A minibinder against a Flammeovirga outer membrane protein

The target is an outer membrane protein beta-barrel domain-containing protein from Flammeovirga. The site combines its largely hydrophobic N-terminal helix with the faces of several nearby strands. All structures here are computed, and every statement about binding is a prediction drawn from a modelled interface, not a measurement.

Target sequence: MFKKILILFSIIFFSATVYAQEKCNAISFSVSRGVNMTNDNPFYGLSMDYSRSIKNSNFSTGMALMWDEEKEPNRYVQNLTVAVTAGYKINDKWSIGSGIAKGFLNNENERRDYQFNNGDWSTGLTATYTLKVTPKHVVSLTSSLEYNITQQEYSLSFDLNYTLPW

Starting binder, 81 residues in three helices: SRENSLAAAERAKDRVDLFVEEDDDVDDEVKKLKEQIDEAVDKMRELVDDDDTSDDEFDAAADKLQKLLFKFTVTAVMNLD

Predicted complex (target, then binder):
Amino acid sequence: MFKKILILFSIIFFSATVYAQEKCNAISFSVSRGVNMTNDNPFYGLSMDYSRSIKNSNFSTGMALMWDEEKEPNRYVQNLTVAVTAGYKINDKWSIGSGIAKGFLNNENERRDYQFNNGDWSTGLTATYTLKVTPKHVVSLTSSLEYNITQQEYSLSFDLNYTLPW
Amino acid sequence: SRENSLAAAERAKDRVDLFVEEDDDVDDEVKKLKEQIDEAVDKMRELVDDDDTSDDEFDAAADKLQKLLFKFTVTAVMNLD
Repeated sequence: MFKKILILFSIIFFSATVYAQEKCNAISFSVSRGVNMTNDNPFYGLSMDYSRSIKNSNFSTGMALMWDEEKEPNRYVQNLTVAVTAGYKINDKWSIGSGIAKGFLNNENERRDYQFNNGDWSTGLTATYTLKVTPKHVVSLTSSLEYNITQQEYSLSFDLNYTLPW
Repeated sequence: SRENSLAAAERAKDRVDLFVEEDDDVDDEVKKLKEQIDEAVDKMRELVDDDDTSDDEFDAAADKLQKLLFKFTVTAVMNLD
């Protein structure tokens, strides 16, 4: 599982050079805070996203690697997830997005065996507001509503994003 | 440069080949996309070698391969165990 994910990210990485277009790529780093609305457990996360704008359109596509940790009453649950994403730029300030995500690490209670396994499928909707734009940096805030299809759980989160476009 | 684009294409193709070899039970759609990727890389190689290739012709071939690589990746993620 983990080897397969690394190979897939390398394919995407090389694809950015196959047809290089100026100002259509972006890599983002994000910190998040949220709550699992189904069980009221808070979580936080870190993520990295690569996205590419589709020329002559407001659409973009991308891929994200996300790590999160959910606090349960007596333990922590950690997840590592890959997502394929699509976004739409409404205007200079607002964009919306969606995606499909697959988990491949679920570690409950840090004293248990770590294993890469079939994790959960999830989907979601995002709204992103641009806080600051410079030629080299974008800072933005994202609100996300996620649905874990496998567990049938809803989550709400907020991300602070730091984006390097090129 | 066209040579840099082709080098990236060859590296991406090697990774596609590795992904398919790593999994004995690869989905038929993923195998079909691998074949399309192979053909698209061959086309780019041919265009790099041909001095008469226009920029538009090369860009179209590179764009096609890039889209195939993304489609391969999405399809592969959707079929992860």

The first step puts isoleucine in place of Leu65, a residue in binder helix 3 that rests against target Val18. The modelled interaction gets weaker, and the starting design remains the parent, the best design so far and the one each step builds on. The variant cannot be placed reliably on the target. Isoleucine branches next to the backbone, which may suit this helical position less well.

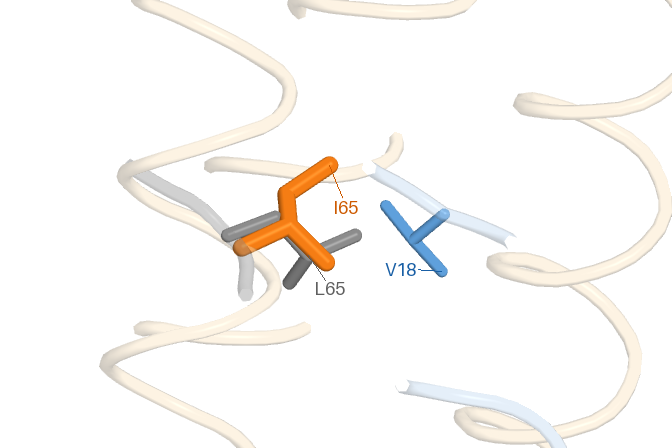
Isoleucine (orange) in place of binder Leu65 (gray), with target Val18 (blue). Throughout, dashed lines are the polar contacts of just the one model drawn; the discussion ignores those that don't recur across predictions.

Valine goes in place of Ser5 in binder helix 1, where the serine hydrogen-bonds to the backbone of target Val18. The calculation disfavors the replacement, so serine stays. No trustworthy arrangement of the complex emerges, but valine has no hydroxyl, and the loss of that polar anchor is a plausible cause.

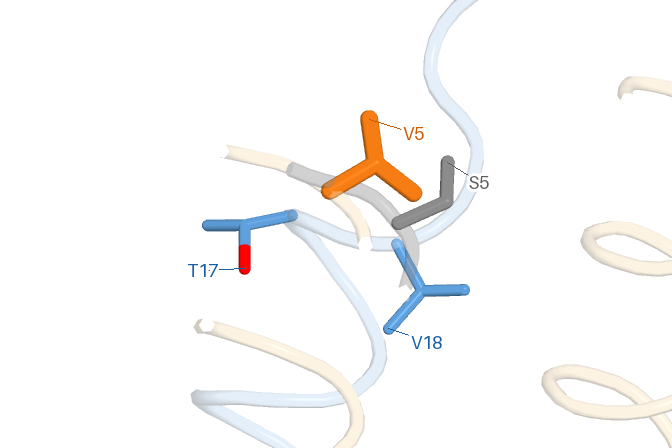
Valine in place of binder Ser5, with target Thr17 and Val18.

Next is leucine in place of Gln66 in binder helix 3. The glutamine touches target Ser15, Tyr19 and Arg52 and hydrogen-bonds to the backbones of Ser15 and Tyr19. This variant is a poorer predicted binder and is dropped. Its position on the target is uncertain, so one can only infer that a compact aliphatic side chain fits these partly polar surroundings badly.

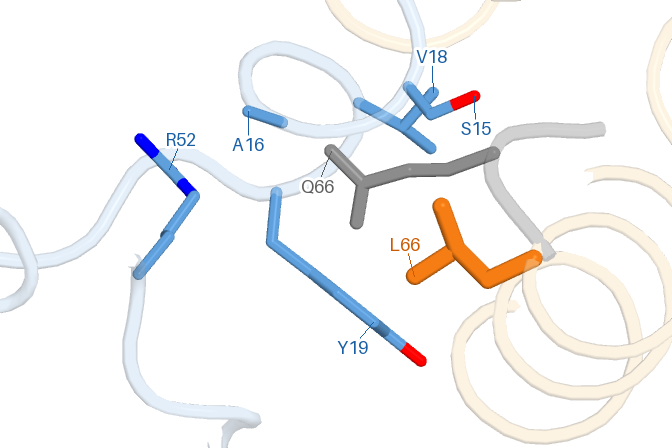
Leucine in place of binder Gln66, with target Ser15, Tyr19 and Arg52.

Glycine in place of Ala8 alters a spot where binder helix 1 meets target Thr17 and Val18. The replacement is predicted to be damaging, and alanine is kept. There is no dependable model of the new contacts. Glycine removes a packing methyl group and tends to loosen helices, and either effect could contribute.

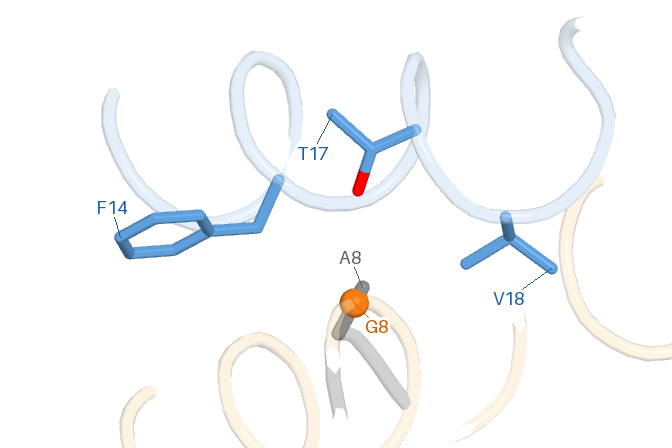
Glycine in place of binder Ala8, with target Phe14, Thr17 and Val18.

Tyrosine is tried in place of binder Gln66, the residue that reaches target Arg52 and bonds to the backbones of Ser15 and Tyr19. The modelled interaction gets stronger, and this design becomes the parent. Tyr66 lies against target Ser15 and Arg52 without the old hydrogen bonds, so those appear dispensable. Elsewhere, binder Ser5 gains packing with target Val18, binder Phe72 reaches target Leu8, and binder Phe70 trades target Thr61 for Met63. A broad ring with a polar tip may match the arginine better than leucine does, though the neighboring adjustments could also matter.

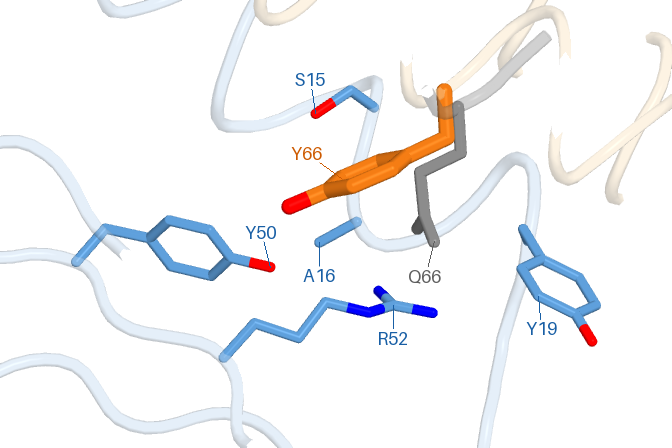
Tyrosine in place of binder Gln66, with target Ser15, Tyr19, Tyr50 and Arg52.

The next step places leucine in place of Phe70 in binder helix 3. The ring spans Ile12 on the target helix and Gly62, Met63 and Val84 on the target strands. The calculation strongly disfavors this, and Phe70 stays. The variant finds no convincing placement. Leucine is probably too small to bridge the two surfaces.

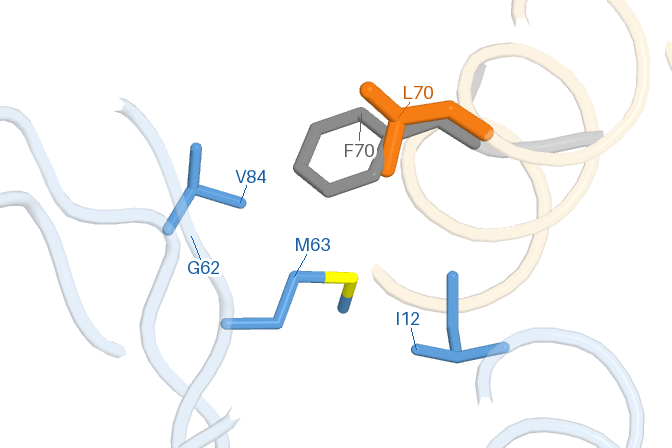
Leucine in place of binder Phe70, with target Ile12, Gly62, Met63 and Val84.

One turn along the same binder helix, threonine goes in place of Val74, which contacts target Met63 and Val84. The replacement is predicted to be advantageous and joins Tyr66 in the parent. Thr74 keeps both partners, while binder Phe70 loses touch with target Met63. Threonine preserves valine's shape and swaps a methyl for a hydroxyl, but no new hydrogen bond appears, and the contacts do not explain the gain.

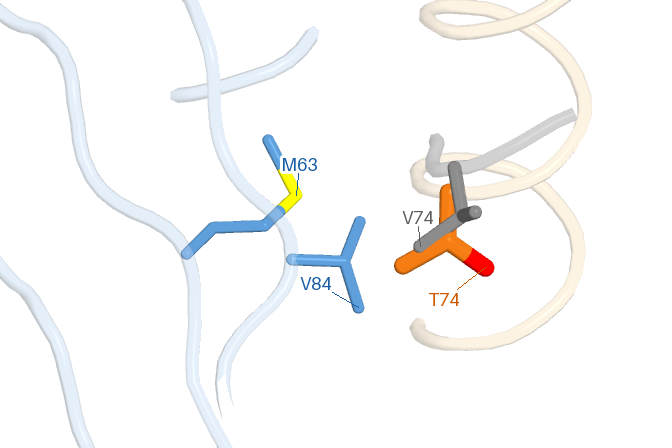
Threonine in place of binder Val74, with target Met63 and Val84.

Leucine in place of Val77 lengthens a side chain of binder helix 3 that sits among target Leu8, Val82 and Phe104. The result is a much poorer predicted binder, and the parent is unchanged. Leu77 still touches target Leu8 and Val82 but meets Met63 instead of Phe104. The space seems to suit a short branched residue, with a longer one forced to point elsewhere.

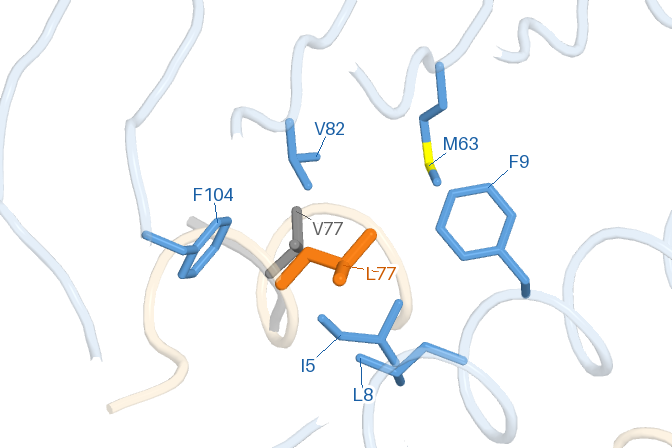
Leucine in place of binder Val77, with target Leu8, Met63, Val82 and Phe104.

In binder helix 1, glutamine goes in place of Arg15, which lies across target Ile11 and Phe14. The replacement is predicted to be tolerated, with no clear gain, and is not carried forward. Gln15 retains both contacts and adds a hydrogen bond to target Ser10. Packing by the side chain's stem may count for more here than the charge or bonding at its tip.

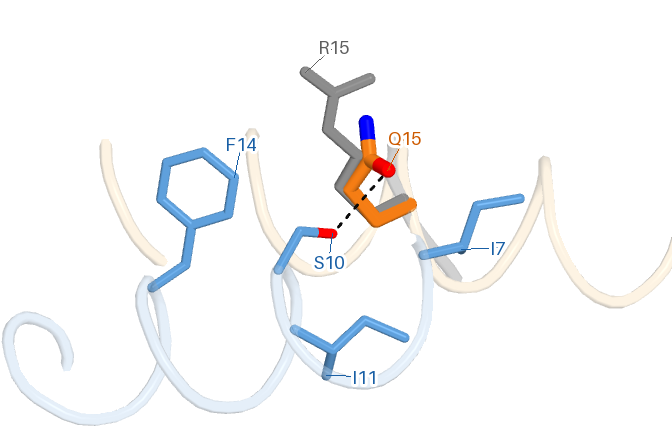
Glutamine in place of binder Arg15, with target Ser10, Ile11 and Phe14.

Serine is tried in place of Thr73, which faces target Leu8, Ile12 and Met63 from binder helix 3. It is favored by the calculation, so the parent now carries Tyr66, Ser73 and Thr74. Ser73 stays against target Leu8 and Ile12 and forms a hydrogen bond to the Leu8 backbone. Neither it nor binder Thr74 now contacts target Met63. Shedding the methyl group may free the hydroxyl to turn toward the target helix.

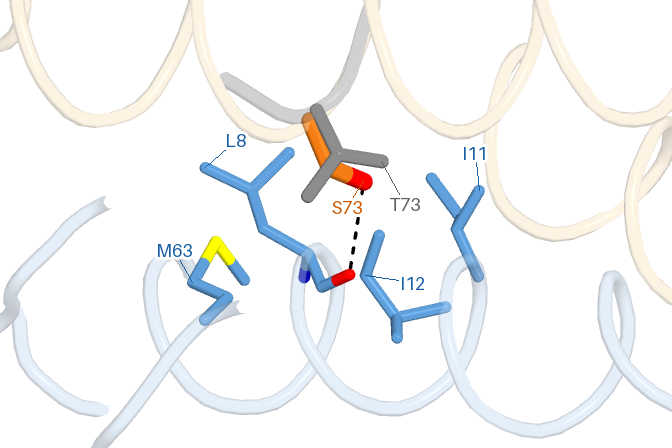
Serine in place of binder Thr73, with target Leu8, Ile12 and Met63.

In the binder's C-terminal loop, glutamate goes in place of Leu80. The leucine touches target Met1, Lys4 and Phe104, and its backbone hydrogen-bonds to target Lys102. The modelled interaction gets much weaker, and leucine is retained. Glu80 keeps all those partners and even adds a salt bridge to Lys4. The likely cost is taking a charge out of water and setting it beside Met1 and Phe104, which the salt bridge may not repay.

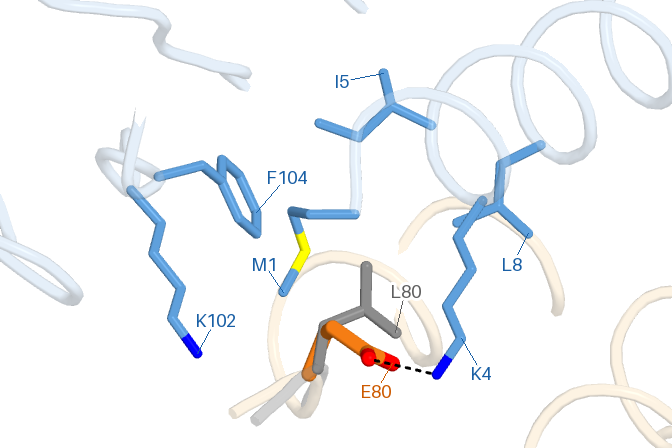
Glutamate in place of binder Leu80, with target Met1, Lys4, Lys102 and Phe104.

Leucine in place of Ala12 enlarges a residue of binder helix 1 that only grazes target Ile11 and Phe14. The calculation disfavors it, and alanine stays. Leu12 does settle against target Ile11, Phe14 and Ser15, but binder Ser5, Arg11 and Val16 lose their packing with target Val18, Phe14 and Ile11, respectively. The added bulk seems to wedge the helices apart.

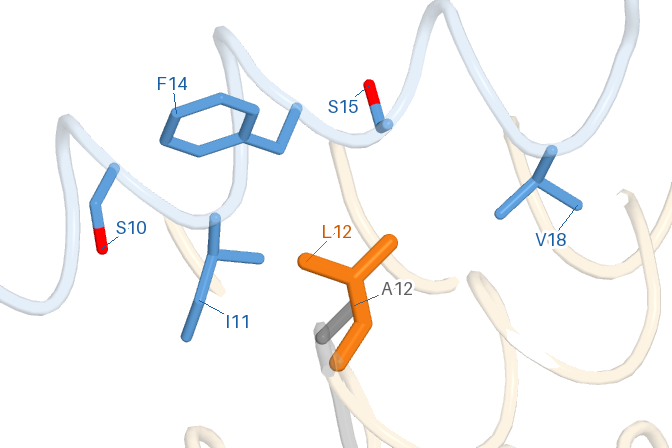
Leucine in place of binder Ala12, with target Ile11, Phe14 and Ser15.

Glutamate goes in place of Asp59, which borders target Tyr19 from binder helix 3. Predicted binding is about the same, so the parent keeps aspartate. Glu59 touches the same tyrosine, suggesting that either length of acidic side chain serves at this edge.

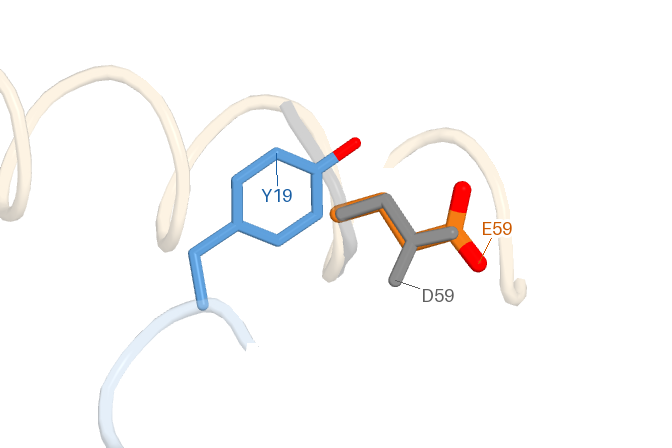
Glutamate in place of binder Asp59, with target Tyr19.

Alanine in place of Thr75 changes a position in binder helix 3 with no persistent target contact. The replacement is predicted to be very damaging and is discarded. Ala75 also stays off the target, yet the interface shifts. Binder Phe70 loses target Ile12 and gains Val84, while binder Phe72 loses its packing, and Ser73 its hydrogen bond, with target Leu8. Binder Arg15 and Glu22 gain packing with target Ser10 and Lys3, respectively. The effect looks indirect, perhaps a change in how helix 3 sits against the target helix.

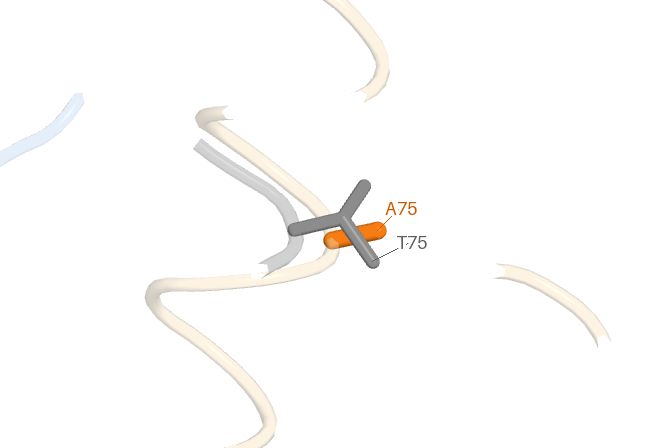
Alanine in place of binder Thr75, with no target residue near enough to draw.

Tyrosine is tried in place of Asn4 in binder helix 1, a residue that just brushes target Thr17. The modelled interaction is essentially unchanged, and the parent stands. Tyr4 makes the same marginal contact, so the larger ring probably finds little extra surface to cover.

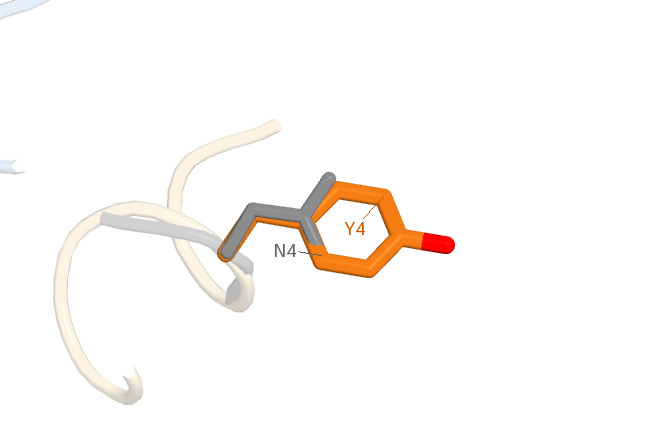
Tyrosine in place of binder Asn4, with no target residue near enough to draw.

The best design overall has tyrosine in place of Gln66, serine in place of Thr73 and threonine in place of Val74. It is a far better predicted binder than the starting design, and its interface is modelled with confidence.

Final sequence: SRENSLAAAERAKDRVDLFVEEDDDVDDEVKKLKEQIDEAVDKMRELVDDDDTSDDEFDAAADKLYKLLFKFSTTAVMNLD

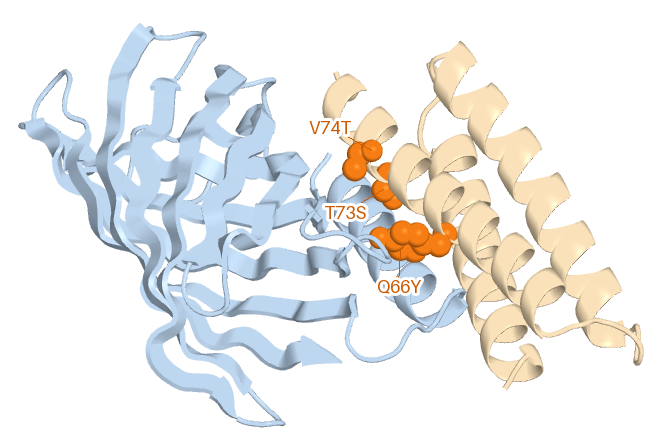
The final complex, with the target pale blue, the binder pale orange and the side chains of binder Tyr66, Ser73 and Thr74 as orange spheres.

The predictions favor a binder that holds the target's N-terminal helix between helices 1 and 3, with helix 3 also reaching the strands. On binder helix 1, they favor small residues where the chains run close: serine at 5 for the backbone of target Val18, and alanine at 8 and 12. Position 15 accepts arginine or glutamine. Binder Phe19 covers target Ile7 and Leu8, and binder Glu22 and Asp23 pair with target Lys3 and Lys4, although no step tests these positions.

On binder helix 3 and its tail, the predictions favor leucine at 65, tyrosine at 66 beside target Arg52, and phenylalanine at 70 between the target's helix and strands. They prefer serine at 73 for the backbone of target Leu8, threonine at 74 and 75, a compact valine at 77 and a hydrophobic leucine at 80. They argue against valine at 5, glycine at 8, isoleucine at 65, leucine at 66 or 70, extra bulk at 12 or 77, and a negative charge at 80. They also disfavor alanine at 75, even though that position has no lasting contact with the target.